# Fitting a nanobody to the strands and loops of a KOW domain

A surface that mixes acidic and greasy side chains poses an awkward chemical problem. A binder must cover the nonpolar parts without stranding charged groups away from water, while also satisfying any backbone it buries. The target here, a KOW domain-containing protein from Chloroflexota, offers such a surface, and the binder is a 125-residue nanobody.

Target sequence: MPDLQPGQNVTVNLIGLHIAEVEFGGSTTADGVIEAIDPETREITVRLNLSFSGQRFIIVSPARVSLV

Starting nanobody: QVQLVESGGGSVQAGGSLRLSCAASGRISSLNAMAWFRQAPGKERENVAVILLFSGLPYYAESVKGRFTISRDNAKNTVYLQMNSLKPEDTAVYYCAAKRPGDGFFFVPENYAYWGQGTQVTVSS

Structure prediction before any mutation:
């Protein structure tokens, strides 16, 4: 796995996420910047470049994240 | 299991301040974030603030940025919401919520596994 760190530009895989009030228009990915990485859980907080229905921040496992 | 207990709600004049507390107990090591949500009559429950537990990093709804501050104490079992410059539009039941690790938007209520019973905040003009 590449060594991920805050500030990196990434693409987030959205397939299978529950987004009850948000519509992605058929998109399976979203671009953003790594905000924080939990060293214990390895969860990544990503600040998305575009908000979706007012939601800009997403928490995902590293497997959903690809460096740009 | 995790139990969340809110306190600090009440009535205040517009422009006033209140501080809400949320005490967490039980298997709290399984949590990665805690949040405050609110629900006004006739409206859907909405996120107010989130704090990531490993880092203390806070996130806010745009409607409360600059007025509200989410924080936690050094024991890491209690989260606070300091509410300043309160407006009548802030009147709502405020809920503490906690999230286990899992993918998704942290502003979405369905991603939170544990909820308190809520505390009423009433702001009069």
């Amino acid at each position: 796995m590449p060594d991920l760190q805050p500030g990196q530009n990434v693409t987030v895989n959205l397939i299978g996420l529950h987004i009850a009030e948000v519509e992605f228009g058929g998109s399976t990915t979203a671009d953003g910047v790594i905000e924080a990485i939990d060293p214990e859980t390895r969860e990544i907080t990503v600040r998305l470049n575009l908000s979706f229905s007012g939601q800009r921040f997403i928490i995902v496992s590293p497997a959903r994240v690809s460096l740009v | 299991q995790v139990q969340l207990v809110e306190s600090g709600g009440g009535s205040v004049q517009a422009g006033g301040s209140l501080r809400l507390s949320c005490a967490a107990s039980g298997r709290i090591s399984s949590l990665n974030a805690m949040a405050w949500f609110r629900q006004a009559p006739g409206k859907e429950r909405e996120n107010v603030a989130v704090i990531l537990l490993f880092s203390g990093l806070p996130y806010y709804a745009e409607s409360v940025k600059g007025r509200f501050t989410i924080s936690r104490d050094n024991a890491k079992n209690t989260v606070y919401l300091q509410m300043n410059s309160l407006k009548p539009e802030d009147t709502a039941v405020y809920y503490c919520a906690a999230k286990r690790p899992g993918d998704g938007f942290f502003f979405v209520p369905e991603n939170y596994a544990y909820w308190g019973q809520g505390t009423q905040v009433t702001v009069s003009s």

Numbering runs sequentially along each chain and follows no antibody scheme. All structures and outcomes below are computational estimates, and none has been measured.

In the starting model, the binder's CDR3 runs alongside the target strand containing F57, I58 and I59, and binder F105 reaches a hydrophobic patch around target I19, F24 and L48. CDR2 covers part of the stretch from target E35 to P39, while N32 in CDR1 hydrogen-bonds to target E43. Each mutant is made from, and compared with, the working design: the best so far, initially the starting nanobody.

## 1. D103S

With D103S in CDR3, the modelled interface is essentially unchanged. The aspartate forms a salt bridge with target R64 but also sits near the like-charged E43. Serine gives up both the attraction and the repulsion, which may cancel, and keeps the contact with target V60 and the hydrogen bond to the S61 backbone. The edit is not kept.

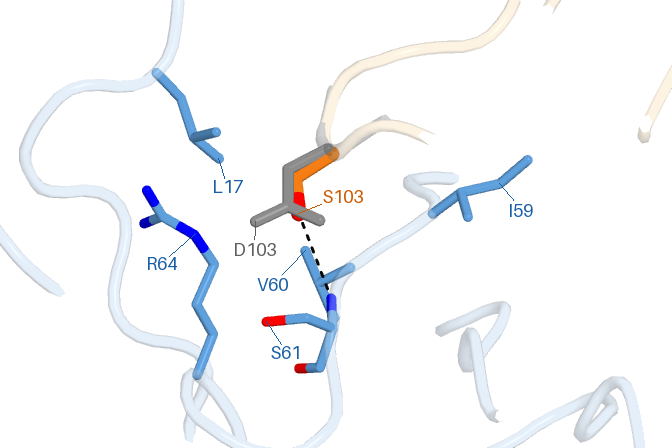
D103S beside target V60, S61 and R64, with the old side chain gray, the new one orange and target residues blue. The close-ups each come from a single predicted structure, whose polar contacts are dashed; the discussion ignores those that don't recur across predictions.

## 2. N32Y

N32Y in CDR1 makes the modelled interface deteriorate. Asparagine offers a compact hydrogen-bonding partner to target E43, whereas the tyrosine mutant has no reliably predicted binding pose. The ring may be too large for this spot, but there are no dependable new contacts to confirm that.

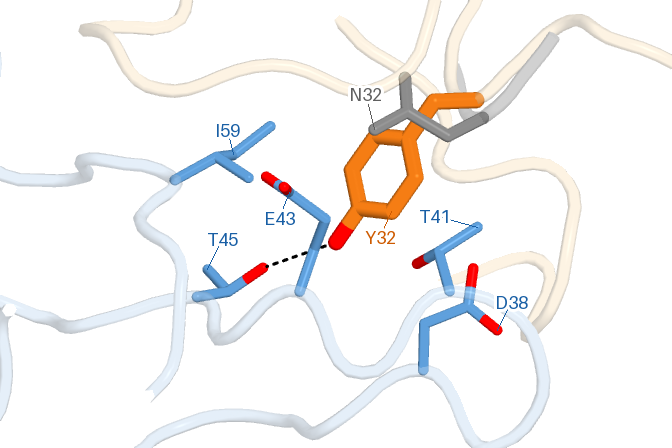
N32Y near target D38, E43, T45 and I59.

## 3. F54L

The modelled interface deteriorates with F54L in CDR2. Phenylalanine lies against target I37, D38 and P39; with leucine, the prediction cannot place the binder with confidence. Both side chains are hydrophobic, so shape may matter here as well as greasiness.

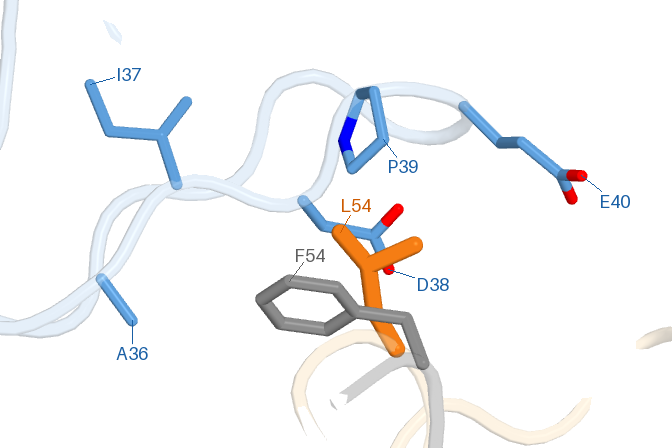
F54L, laid onto the earlier design's pose, beside target I37, D38 and P39.

## 4. Y59H

Y59H, also in CDR2, leaves the modelled interface about level. Tyrosine rests against target E35 and F57. Histidine still meets F57 and hydrogen-bonds to E35, while binder F105 loses touch with target Q55. Either polar ring apparently suits this boundary between an acid and an aromatic residue, and Y59 stays.

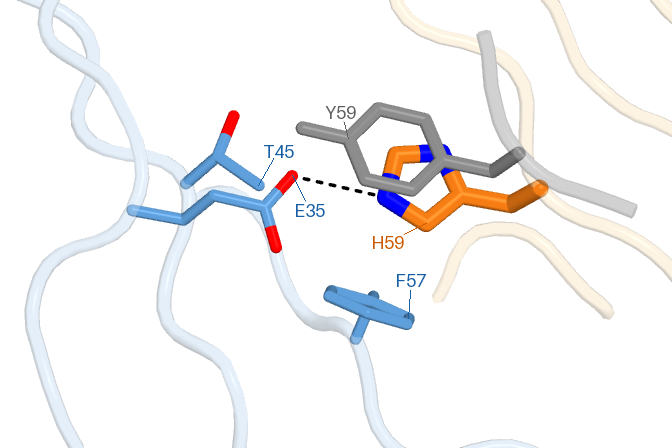
Y59H with target E35, T45 and F57.

## 5. N32S/Y59S/D103G

When N32S/Y59S/D103G shrinks a side chain in each CDR, the modelled interface deteriorates. The original residues engage target E43, E35 and F57, and the V60, S61 and R64 region, respectively. The mutant yields no trustworthy pose. Trimming so much at once may leave too little support, but no single edit can be blamed.

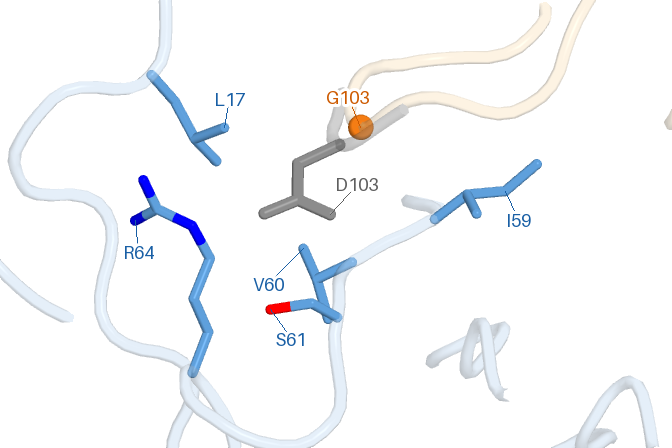
The D103G edit beside target V60, S61 and R64.

## 6. I28T/F54Y/D103S

The combination I28T/F54Y/D103S makes no clear difference to the modelled interface. Position 28 in CDR1 has no stable target contact before or after. Y54 retains the phenylalanine's contacts and adds a hydrogen bond to the backbone of target I37, while S103 behaves as it does alone. Binder L52 loses contact with target T45. An extra hydrogen bond evidently need not bring a net gain, and these edits are set aside.

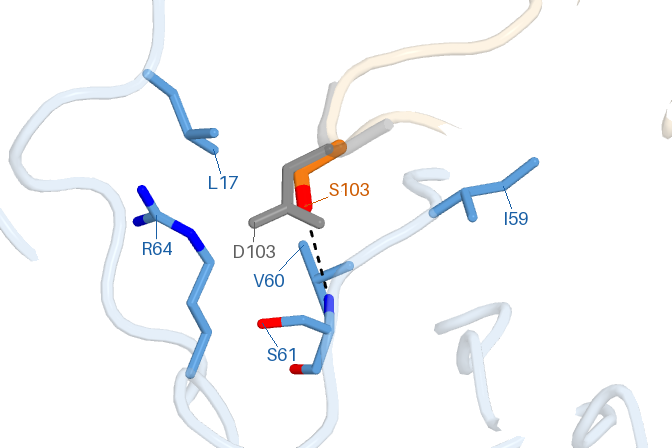
The D103S edit with target L17, V60, S61 and R64.

## 7. F54I

Under F54I, the modelled interface holds roughly steady. The binder shifts, however, and isoleucine touches target E40 instead of I37, D38 and P39. Binder L52 moves from target T45 to I59, Y59 picks up T45, and framework N47 hydrogen-bonds to target Q55. Binder G102 loses its bond to target E43, and F105 its contact with Q55. The rearrangement seems to compensate, so this does not show that isoleucine can do the ring's job. The starting nanobody remains the working design.

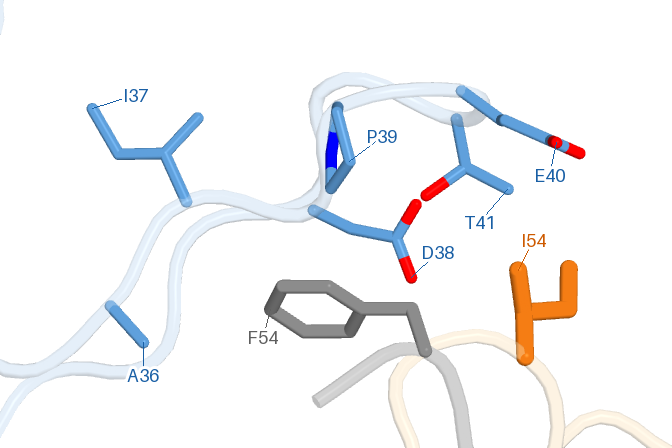
F54I along the target stretch from A36 to T41.

## 8. G104R

G104R in CDR3 causes the modelled interface to deteriorate. The glycine makes a backbone-to-backbone hydrogen bond with target I59, and the arginine mutant has no dependable pose. Glycine permits close approach and unusual backbone angles, either of which a long side chain could compromise.

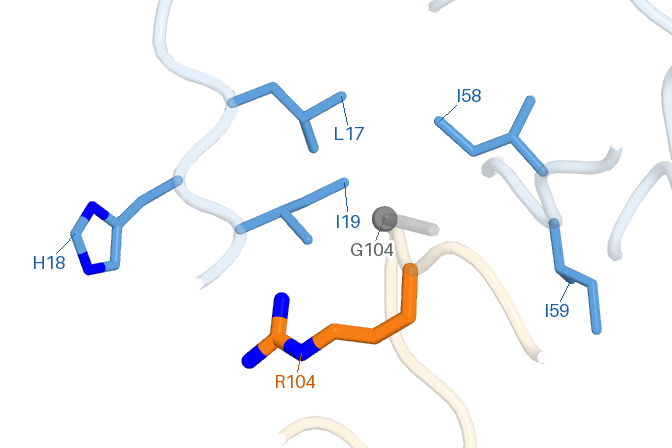
G104R near target L17, I19, I58 and I59.

## 9. F54N/G104M/F106Y

With F54N/G104M/F106Y, the modelled interface deteriorates. The edits remove the ring beside target I37 to P39, add bulk where the backbone bonds to I59, and put a hydroxyl on the ring touching F57 and I59. The resulting pose is too uncertain to interpret. The outcome fits a need for glycine at 104, but the edits cannot be judged separately.

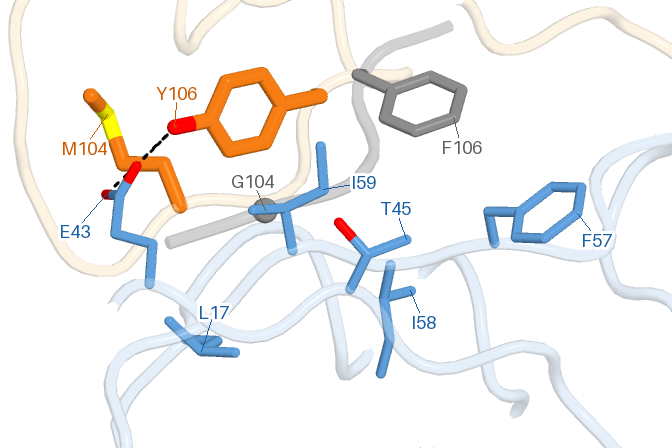
F106Y and G104M near target F57, I58 and I59.

## 10. P101R

The modelled interface improves with P101R in CDR3. Proline only grazes target T41 and E43, whereas arginine settles against T41. Greater reach is a plausible explanation, and removing proline's backbone constraint may also help. Although acidic target residues lie nearby, this model shows no steady salt bridge from the arginine. This mutant becomes the working design.

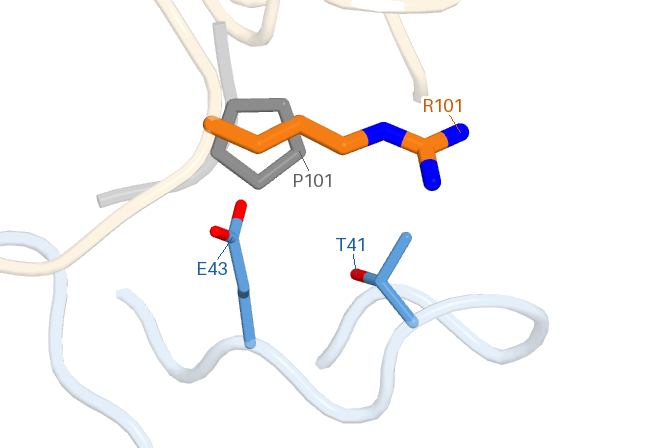
P101R beside target T41 and E43.

## 11. D103Y

Adding D103Y makes the modelled interface deteriorate. Tyrosine lies against target I59, V60 and S61, but forfeits the R64 salt bridge and the hydrogen bond to the S61 backbone. New contacts elsewhere, including a salt bridge from binder R101 to target E40, do not make up for it. Since serine loses the R64 bridge without penalty, the missing backbone bond or the ring's bulk is the likelier cause.

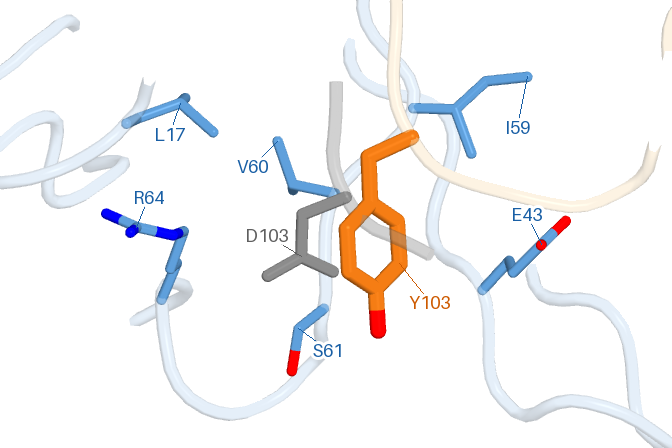
D103Y with target I59, V60, S61 and R64.

## 12. F54Y

F54Y on its own leaves the modelled interface much as it is. In the working design, F54 spans target A36 to P39. Tyrosine keeps A36, I37 and D38, lets go of P39 and hydrogen-bonds to T45, while binder F105 gains contact with target F57. The hydroxyl seems tolerated without clear benefit, and the edit is not adopted here.

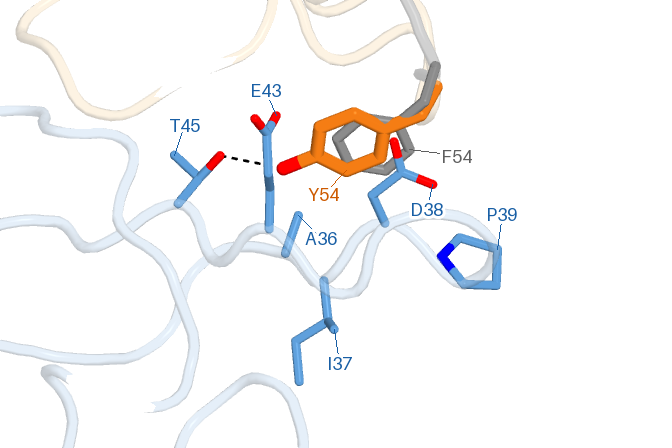
F54Y with target A36, I37, D38, P39 and T45.

## 13. F54L

When F54L is made alongside R101, the modelled interface deteriorates sharply. Of the target stretch from A36 to P39 covered by phenylalanine, leucine touches only D38. A broad, flat ring probably spreads over this surface in a way that a branched chain cannot. That fits both the tolerance of tyrosine and the change of pose with isoleucine.

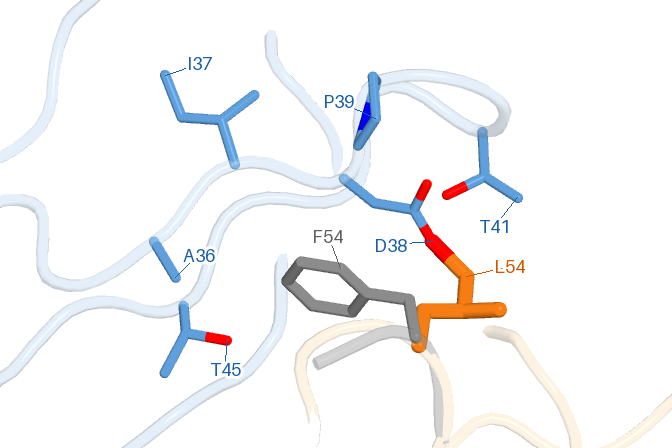
F54L beside target A36, I37, D38 and P39.

## 14. F105V

The modelled interface deteriorates with F105V in CDR3. Phenylalanine contacts target I19, F24, L48 and I58, and the shorter valine no longer reaches L48. It probably underfills this hydrophobic patch. A new contact between binder L57 and target E35 does not offset the loss.

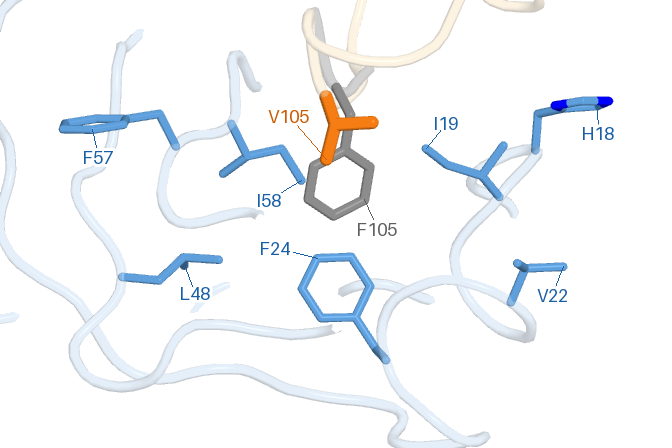
F105V among target I19, F24, L48 and I58.

## 15. F54Y/D103T/F106L

With F54Y/D103T/F106L, the modelled interface improves. Y54 again trades target P39 for a hydrogen bond to T45. T103 gives up the R64 salt bridge and S61 bond, keeps V60 and gains L17, a nonpolar neighbour suited to threonine's methyl group. L106 preserves the contacts with target F57 and I59 and adds a backbone-to-backbone hydrogen bond with F57. Elsewhere, binder N32 meets target I59, and the F107 backbone bonds to target Q55.

A closer fit of CDR3 to the target strand may explain the gain. F54Y alone is neutral and the other edits are never tested singly, so the credit belongs to the combination. All three join R101 in the working design.

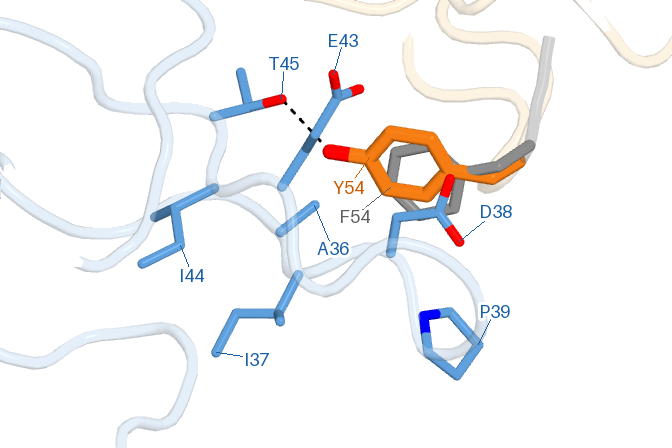
The F54Y edit with target A36, I37, D38 and T45.

## 16. F105W

F105W produces no appreciable change in the modelled interface. Tryptophan keeps the phenylalanine's contacts with target I19, F24, L48, Q55 and I58 and extends to V22 and F57, but binder F107 loses its backbone bond to Q55. The patch appears to accept a larger ring without rewarding it, so F105 stays.

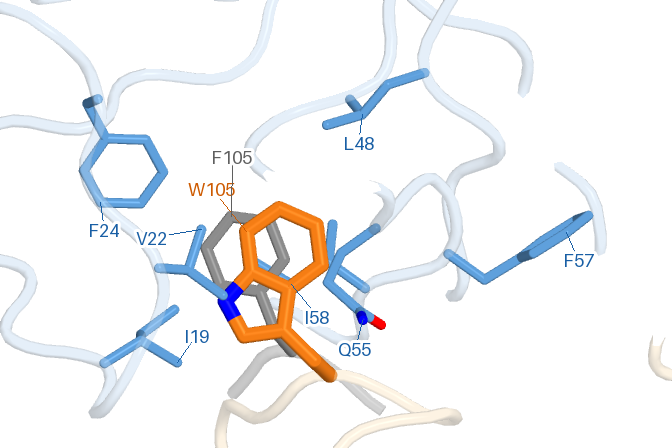
F105W among target I19, V22, F24, L48, F57 and I58.

## 17. R101Y

After R101Y, the modelled interface improves. In the working design, arginine touches target T41 and by now forms a salt bridge with E40. Tyrosine drops that bridge and lies against both T41 and E43. Binder Y54 regains target P39 and F105 reaches V22 and F57, although the F107 bond to Q55 disappears. Covering this surface seems to count for more than pairing charges, perhaps because an exposed salt bridge competes with water. The edit is kept.

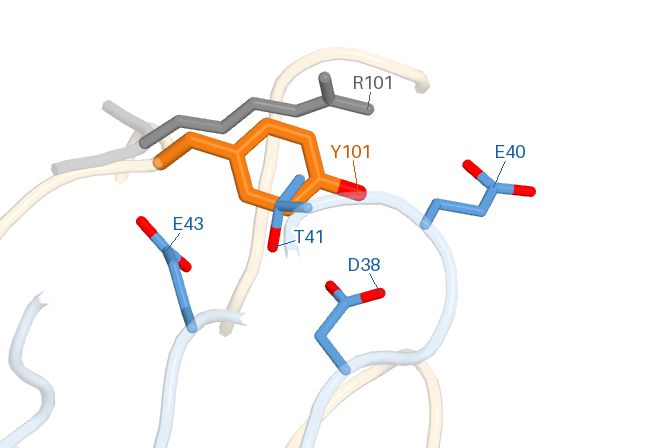
R101Y with target D38, E40, T41 and E43.

## What this target wants from a binder

The best design overall is mutant 17, which differs from the start by F54Y/P101Y/D103T/F106L. Its modelled interface is far better than the starting one and is predicted with confidence.

Final nanobody: QVQLVESGGGSVQAGGSLRLSCAASGRISSLNAMAWFRQAPGKERENVAVILLYSGLPYYAESVKGRFTISRDNAKNTVYLQMNSLKPEDTAVYYCAAKRYGTGFLFVPENYAYWGQGTQVTVSS

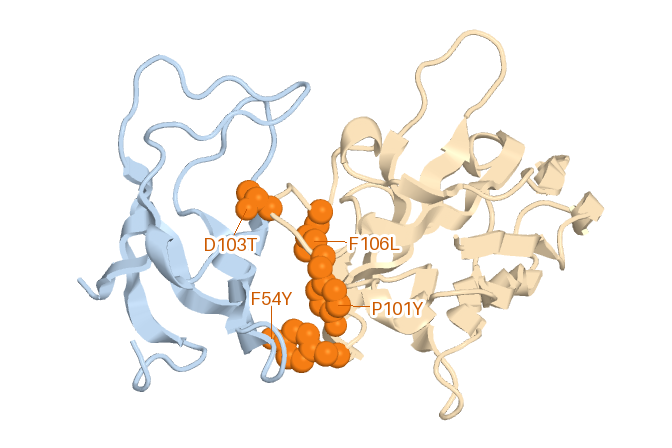
The final complex, with the target pale blue, the binder pale orange and side chains that differ from the start as orange spheres.

The predictions favor a CDR3 that pairs with the target strand through its backbone, with binder G104 bonded to target I59 and L106 to F57. Beside these bonds, position 105 needs a large hydrophobic side chain, phenylalanine or tryptophan, for the patch around target I19, F24, L48 and I58. Position 101 does best with tyrosine across target T41 and E43. Position 103 accepts small polar residues near target V60, with threonine and L106 supported only as part of a combination.

Outside CDR3, the models favor phenylalanine or tyrosine at binder position 54 over target A36 to P39, a polar ring at 59 between target E35 and F57, and the original asparagine at 32 facing target E43.

The choices to avoid are leucine at 54, valine at 105, tyrosine at 32 or 103, and a long side chain in place of G104. Despite the target's many acidic residues, the best predicted interface has no salt bridge and even leaves binder E110 near target E21. It appears to rest on well-fitted rings and backbone hydrogen bonds.